# Substitutions in an antibody Fv against a KEOPS complex subunit

The target is a KEOPS complex subunit from Thermoplasmatales archaeon SG8-52-4.

Target sequence: MKSFQNRWGEIMDFKCDIIIEFDTDEKVKNVKKSIEVDNFDFVTLKVIGKKLEAHIKAKSISSLLHTLDDYLACISIASNIVD

Starting Fv (heavy chain H: and light chain L:, each numbered sequentially): VH: QVQLVQSGAEVKKPGSSVKVSCKASGGTFSYLAISWVRQAPGQGLEWMGWINIRTGTANYAQKFQGRVIITADESSNTAYMELNSLKSEDTAVYYCAKIMPYRRGGILIIGGIGMDIWGQGTMVTVSS VL: DIVLTQTPLSLPVSLGDQASISCRSSQSLQGYSPYISRHWYLQKPGQSPKLLIYKASNRFSGVPDRFSGSGSGTDFTLKISRVEAEDLGVYFCSQSLLPIYTTFGAGTKLELK

The two are predicted to dock like this:
Amino acid sequence: MKSFQNRWGEIMDFKCDIIIEFDTDEKVKNVKKSIEVDNFDFVTLKVIGKKLEAHIKAKSISSLLHTLDDYLACISIASNIVD
Amino acid sequence: QVQLVQSGAEVKKPGSSVKVSCKASGGTFSYLAISWVRQAPGQGLEWMGWINIRTGTANYAQKFQGRVIITADESSNTAYMELNSLKSEDTAVYYCAKIMPYRRGGILIIGGIGMDIWGQGTMVTVSS
Amino acid sequence: DIVLTQTPLSLPVSLGDQASISCRSSQSLQGYSPYISRHWYLQKPGQSPKLLIYKASNRFSGVPDRFSGSGSGTDFTLKISRVEAEDLGVYFCSQSLLPIYTTFGAGTKLELK
Repeated sequence: MKSFQNRWGEIMDFKCDIIIEFDTDEKVKNVKKSIEVDNFDFVTLKVIGKKLEAHIKAKSISSLLHTLDDYLACISIASNIVD
Repeated sequence: QVQLVQSGAEVKKPGSSVKVSCKASGGTFSYLAISWVRQAPGQGLEWMGWINIRTGTANYAQKFQGRVIITADESSNTAYMELNSLKSEDTAVYYCAKIMPYRRGGILIIGGIGMDIWGQGTMVTVSS
Repeated sequence: DIVLTQTPLSLPVSLGDQASISCRSSQSLQGYSPYISRHWYLQKPGQSPKLLIYKASNRFSGVPDRFSGSGSGTDFTLKISRVEAEDLGVYFCSQSLLPIYTTFGAGTKLELK
């Protein structure tokens, strides 16, 4: 997928937010610690109660979706969440 | 029961701007994503963009890049759509709609799923 | 960009008829296919659109079971097993690329012969 530019020639970021809802506060904290080791520059993590919020940005749609897929895979492994 | 209530109809001159509001009520909003969709008279639906009200994160349809600004006020659960440099072709009903979360086990992905609750629409007329 | 081609654009029926509406997504996808979802909406005259089917085949709450959705690949279909007067209006197919953007088909007017 191509990067988009506005009328001034700037490459526009594509963004997504995911909220991951866990059964317990402990599980949220453990998952966050596990995935912080991977430290994606394009991903910001925030814990609110039983929720982990991940904020992802990228310069192209393809890059955003690849980052999202990698991130969800990491969370699934860290939390033992099965598809 | 979640409801979306939009601001009233507007008549605008070409070259001006319009800002339409969309207030969500009747629910607990630990997450709330709002999409904006317009419909010119006798025409189909045209997606403009969406916003996560809690974070202010927004994505826009390429057609509207540079002319539309979608914002939110988390404290009032209100989303706003501002369309600049209005032309007669922008005459339409502007809808807001709540985006359903995509659920996969304990994971909720915000944005991009079907729009389950729609506002009543705001008619914006652009004429000299 | 994803283009949705919706057919037919007009569908005259008698009450009690079976109706079928098709939607075809363009083949210019570069996205990751797990993030594509497809939906159907009904808009009655003077009303906001209402969700009927989400994620291709799931009926939204309160939608009668005479409505069904199906599809795979680039094609998806809405069927009404027995058309009632309350089903008349314009049907829009939709496709979303999570979390990026949504596209609508041009609409199909379901109307009496």

All structures and effects here come from comparing computed predictions, not from measurements.

## H:Y31L/H:R103Y

This mutant is predicted to bind more weakly than the starting design. H:Y31 in CDR-H1 originally rests against target I19, while H:R103 in CDR-H3 has no consistent partner. Leucine may cover I19 less well than an aromatic ring, but the mutant cannot be placed reliably, and either substitution could be responsible.

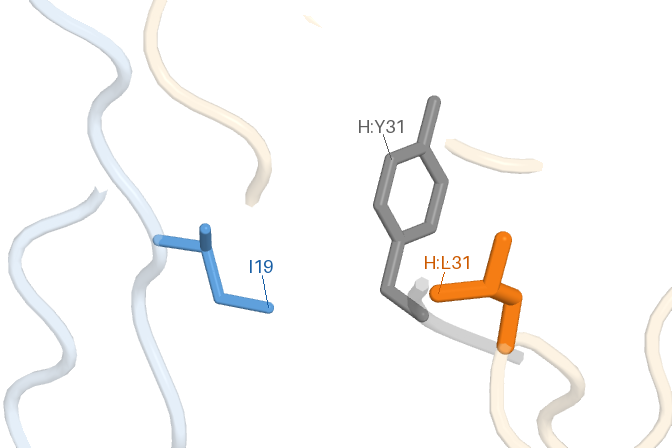
H:Y31L beside target I19, with the old side chain in gray, the new one in orange and the target in blue. Each close-up shows one of several predicted models, with close polar atoms joined by dashes; the discussion ignores those that don't recur across predictions.

## H:T55A/H:L108A

The double alanine mutant scores far below the starting design, and its pose is uncertain. Alanine removes the hydroxyl of H:T55, a CDR-H2 residue that hydrogen bonds to target D17. H:L108 in CDR-H3 pairs backbone to backbone with target I19. Alanine could still make that bond, but may support an extended strand less well.

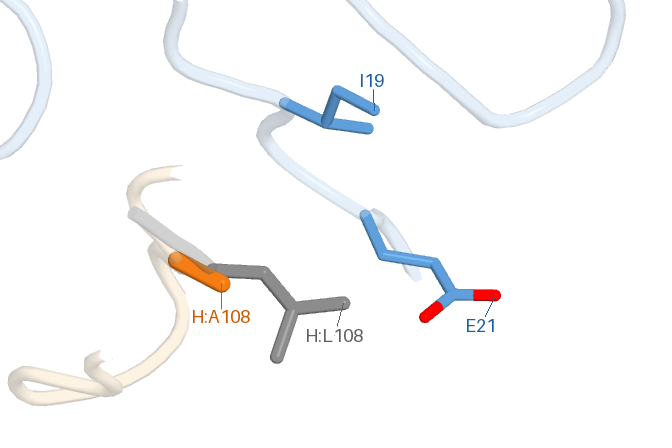
H:L108A overlaid on the earlier pose, near target I19 and E21.

## H:R54N/H:I107L/L:P99W

Together these substitutions are expected to reduce affinity relative to the start. Asparagine lacks the charge behind the salt bridge from H:R54 to target E53. Leucine reshapes the side chain lying against target I20 and L72, and tryptophan adds bulk where L:P99 meets target C16 and L64. No dependable pose emerges to show which matters most.

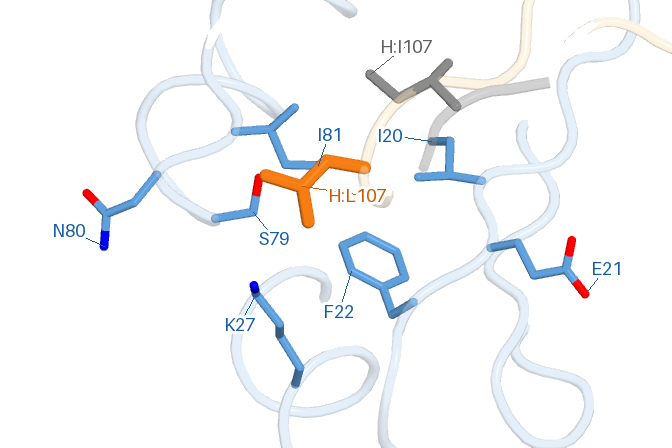
H:I107L on the earlier pose, with nearby target residues including I20, E21 and F22.

## H:G106Q/H:I107Q

The modelled interaction gets much weaker than in the starting design, with no clear binding geometry. Originally, H:G106 makes a backbone hydrogen bond with target E21, and H:I107 sits against target I20 and L72. A polar amide probably suits that hydrophobic patch poorly, although replacing glycine may also disturb the loop.

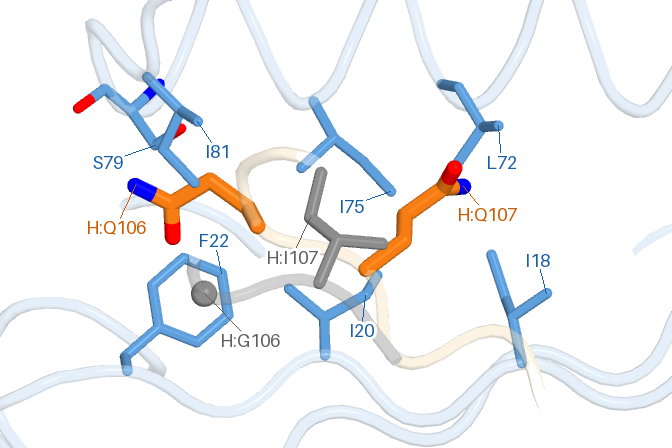
H:G106Q/H:I107Q on the earlier pose, among target residues including I20, F22 and L72.

## L:P99A

This single CDR-L3 substitution is predicted to stabilize the complex. Proline touches target C16 and L64, whereas alanine keeps no consistent contact. Elsewhere, L:Y32 gains a contact with target S62 and L:Y101 loses one with target I61. These changes do not readily explain the gain, though removing proline's backbone constraint may let the loop settle better. The mutant becomes the best design so far.

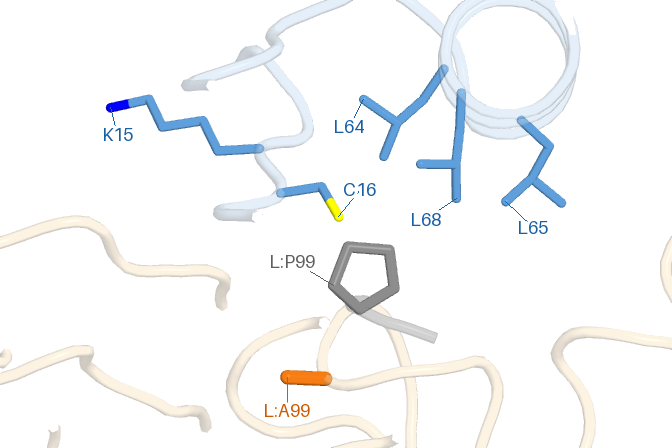
L:P99A with target K15, C16, L64, L65 and L68.

## H:I107G/L:Y32L

Predicted binding is far weaker than for the best design so far, and the Fv has no reliable placement. Glycine removes the side chain covering target I20 and L72. In CDR-L1, leucine replaces a ring that reaches target M1, I61, S62 and L65. Lost packing at either site is a plausible cause.

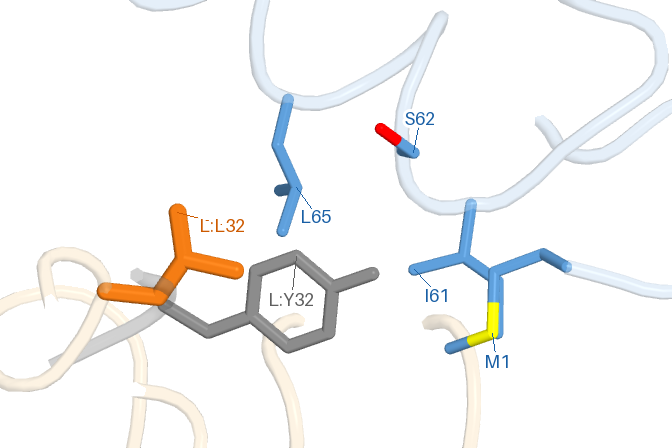
L:Y32L superimposed on the earlier pose, near target M1, I61, S62 and L65.

## H:Y31K/H:I109R/L:Y32H

This combination is predicted to destabilize the complex greatly. Before the substitutions, H:Y31 grazes target I19, H:I109 lies against target L68, and L:Y32 covers part of the same target helix. All three become more polar, and burying arginine near L68 would probably be costly. The mutant's pose is too uncertain to confirm this.

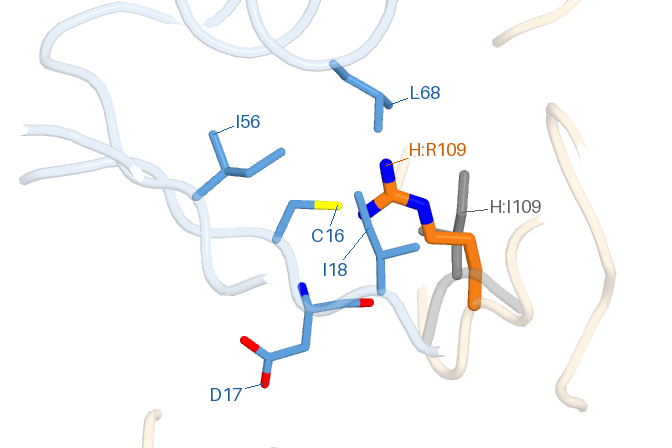
H:I109R on the earlier pose, with target C16, D17, I18, I56 and L68.

## H:I107Y

Tyrosine here scores below the best design so far. It contacts target I20 and L72, as isoleucine does, but the pose shifts. This suggests that the patch accommodates the larger ring only by moving the Fv, so shape appears to matter along with hydrophobicity.

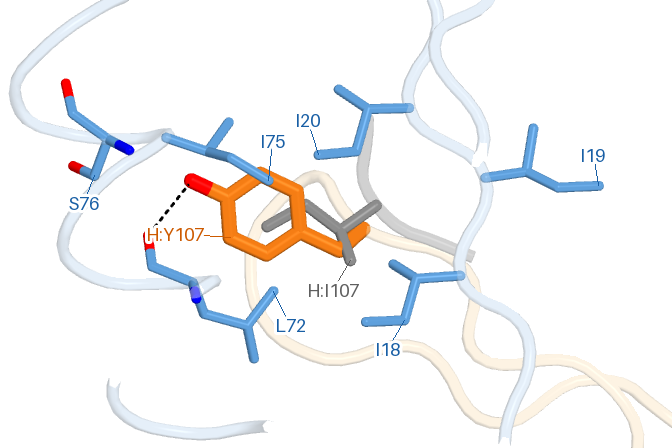
H:I107Y among target residues including I18, I20, L72 and I75.

## H:I110L

Exchanging isoleucine for its isomer is expected to reduce affinity. Both residues pair with the backbone of target D17 and lie against target D17 and I19, and L:Y101 even regains its contact with target I61. The contacts therefore leave the loss unexplained. One possibility is that beta-branched isoleucine better supports the strand conformation.

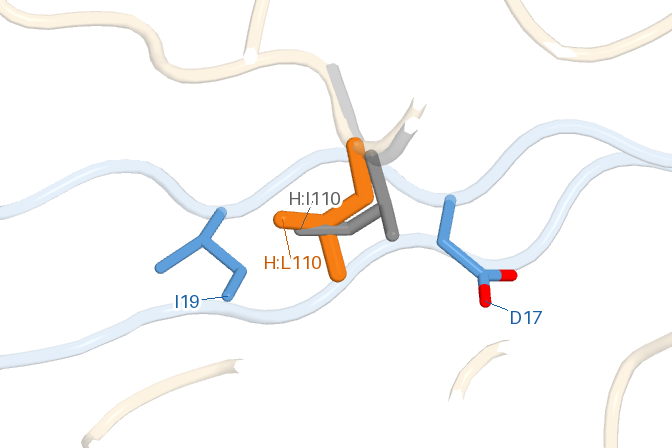
H:I110L next to target D17 and I19.

## H:F29S/H:N52H

This pair is predicted to bind more tightly than the best design so far and is carried forward with L:P99A. Histidine keeps asparagine's hydrogen bond to target D17 and adds packing against it. Heavy position 29 has no lasting target contact before or after, but nearby H:Y31 gains a hydrogen bond to target K51. Closer coverage of D17, an adjustment of CDR-H1 or both may account for the gain.

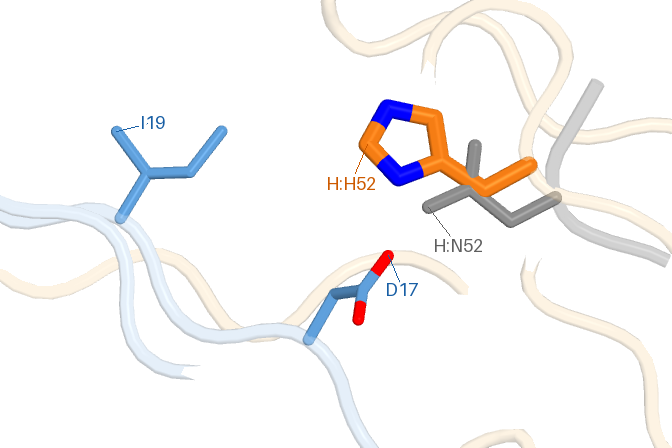
H:N52H beside target D17 and I19.

## H:G106M/L:L97F/L:L98W

The modelled interaction becomes far weaker, and no trustworthy pose remains. In the best design so far, L:L97 contacts target I61 and L65. H:G106 only brushes the target strand from I19 to E21, and L:L98 skims target C16, L65 and L68. All three replacements are larger, so crowding is a possible explanation.

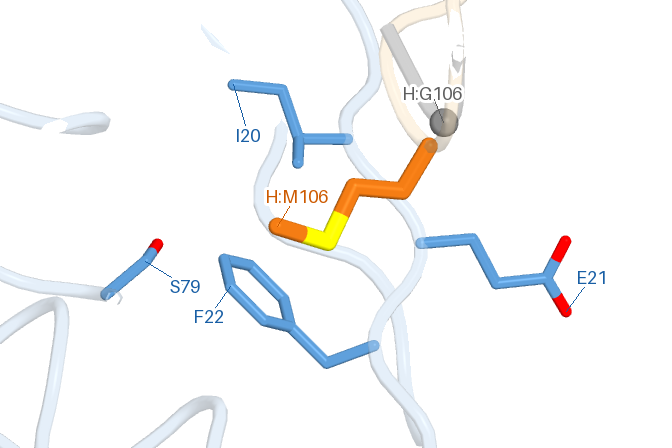
H:G106M with target I20, E21, F22 and S79.

## H:T57I/L:Y35F/L:I100V

This mutant scores far below the best design so far and cannot be positioned with confidence. Hydroxyls disappear from H:T57 and L:Y35, which hydrogen bond to target D17 and D69, respectively. Valine also shortens the side chain that meets target F14, I61 and L64. The hydrogen bonds may be important, but their contribution cannot be separated from the packing.

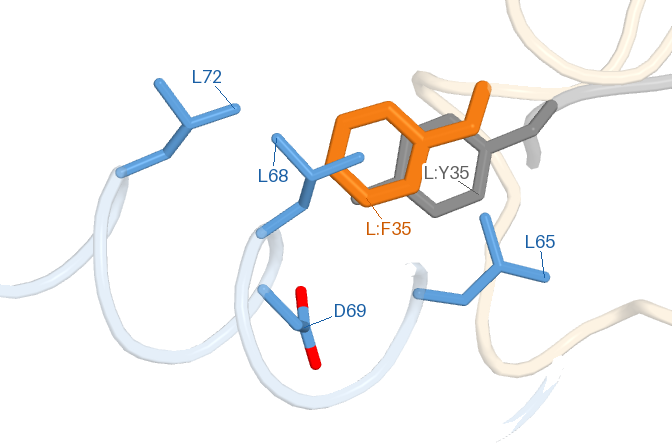
L:Y35F with target L65, L68, D69 and L72.

## H:A58T/H:I99D/H:G106P

These substitutions are expected to enhance affinity, and all three are kept. Proline makes contact with target I81, where glycine only skirted target I19 to E21. Heavy position 58 stays in marginal contact with target K15, and heavy position 99 still has no regular partner. Proline may stiffen CDR-H3 in a useful shape, although the other substitutions could act indirectly. H:S30 also gains a hydrogen bond to target K51.

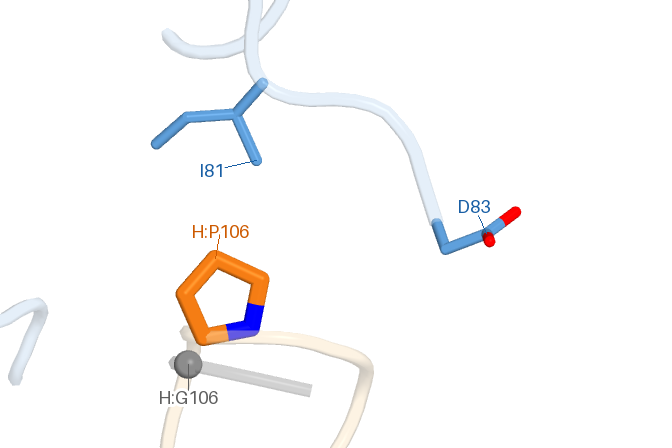
H:G106P near target I81 and D83.

## H:S30Q/H:L108F

The modelled interaction gets stronger, making this mutant the best design so far. Glutamine retains the hydrogen bond to target K51 and adds packing against target I19 and K51. Phenylalanine preserves the backbone bond with target I19 and also leans on target E21. E21 gains hydrogen bonds with H:Y31 and the backbone of H:P106, while H:R54 reaches target I48. The pair seems to extend the interface while preserving its existing bonds.

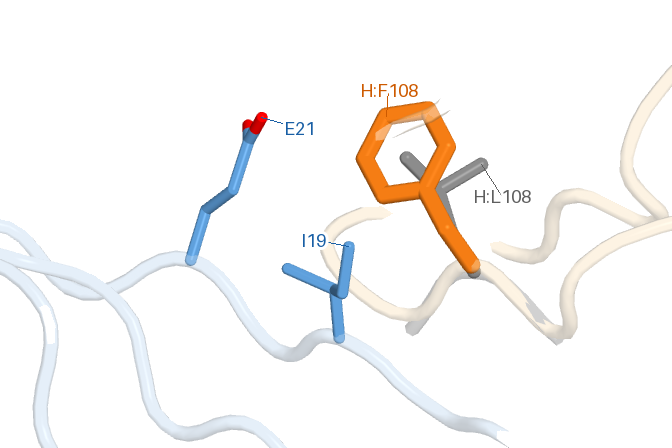
H:L108F beside target I19 and E21.

## H:Q30W/H:H52K/L:L97I

This mutant is predicted to bind much more weakly than the best design so far and is not kept. Tryptophan touches target I19, I48 and K51 but loses the hydrogen bond to K51. Lysine trades the hydrogen bond to target D17 for a salt bridge with target E53, and L:I97 keeps leucine's partners. Elsewhere, H:R54 loses target I48 and L:Y35 gains target L72. The lost hydrogen bonds may outweigh the new contacts.

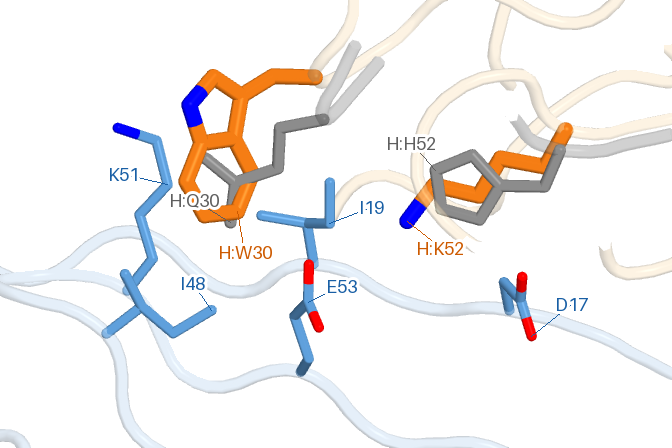
H:Q30W/H:H52K with target D17, I19, I48, K51 and E53.

## Final design

The best design overall carries H:F29S/H:S30Q/H:N52H/H:A58T/H:I99D/H:G106P/H:L108F/L:P99A. It is predicted to bind far more tightly than the starting Fv, and its interface is modelled with confidence.

Final sequence: VH: QVQLVQSGAEVKKPGSSVKVSCKASGGTSQYLAISWVRQAPGQGLEWMGWIHIRTGTTNYAQKFQGRVIITADESSNTAYMELNSLKSEDTAVYYCAKDMPYRRGPIFIIGGIGMDIWGQGTMVTVSS VL: DIVLTQTPLSLPVSLGDQASISCRSSQSLQGYSPYISRHWYLQKPGQSPKLLIYKASNRFSGVPDRFSGSGSGTDFTLKISRVEAEDLGVYFCSQSLLAIYTTFGAGTKLELK

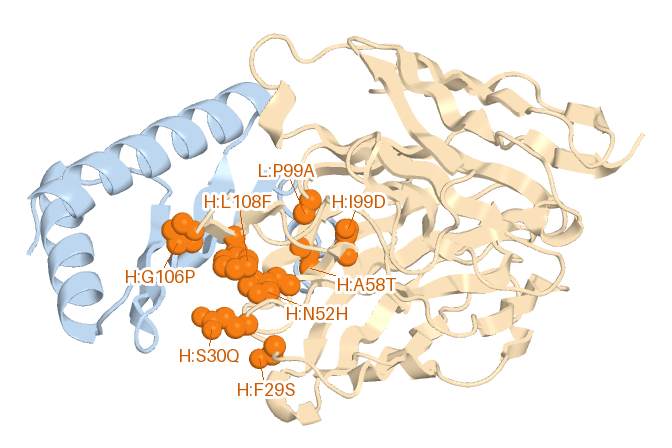
The final complex, with the target in pale blue, the Fv in pale orange and side chains that differ from the start as orange spheres.

## What the predictions favor

The predictions favor a CDR-H3 that pairs with the target's strand, through backbone bonds from H:P106, H:F108 and H:I110 to target E21, I19 and D17. Isoleucine suits this stretch: H:I107 covers target I20 and L72, and H:I109 covers target I18 and L68.

The target's charged residues appear to want hydrogen bond partners. H:H52, H:T55 and H:T57 surround target D17, H:Q30 and H:Y31 engage target K51, and L:Y35 bonds to target D69. H:R54 supplies a positive charge for target E53. Along the target helix, I61, L64, L65 and L68 take aromatic and aliphatic side chains from L:Y32, L:Y35, L:L97, L:I100 and L:Y101. Alanine is preferred to proline at light position 99.

The clearest substitutions to avoid are H:I107Y and H:I110L, each of which lowers predicted affinity alone. Combined mutants also argue, less directly, against polar residues in the hydrophobic patches, bulky rings at light positions 97 to 99, and giving up hydrogen bonds to target D17, K51 or D69.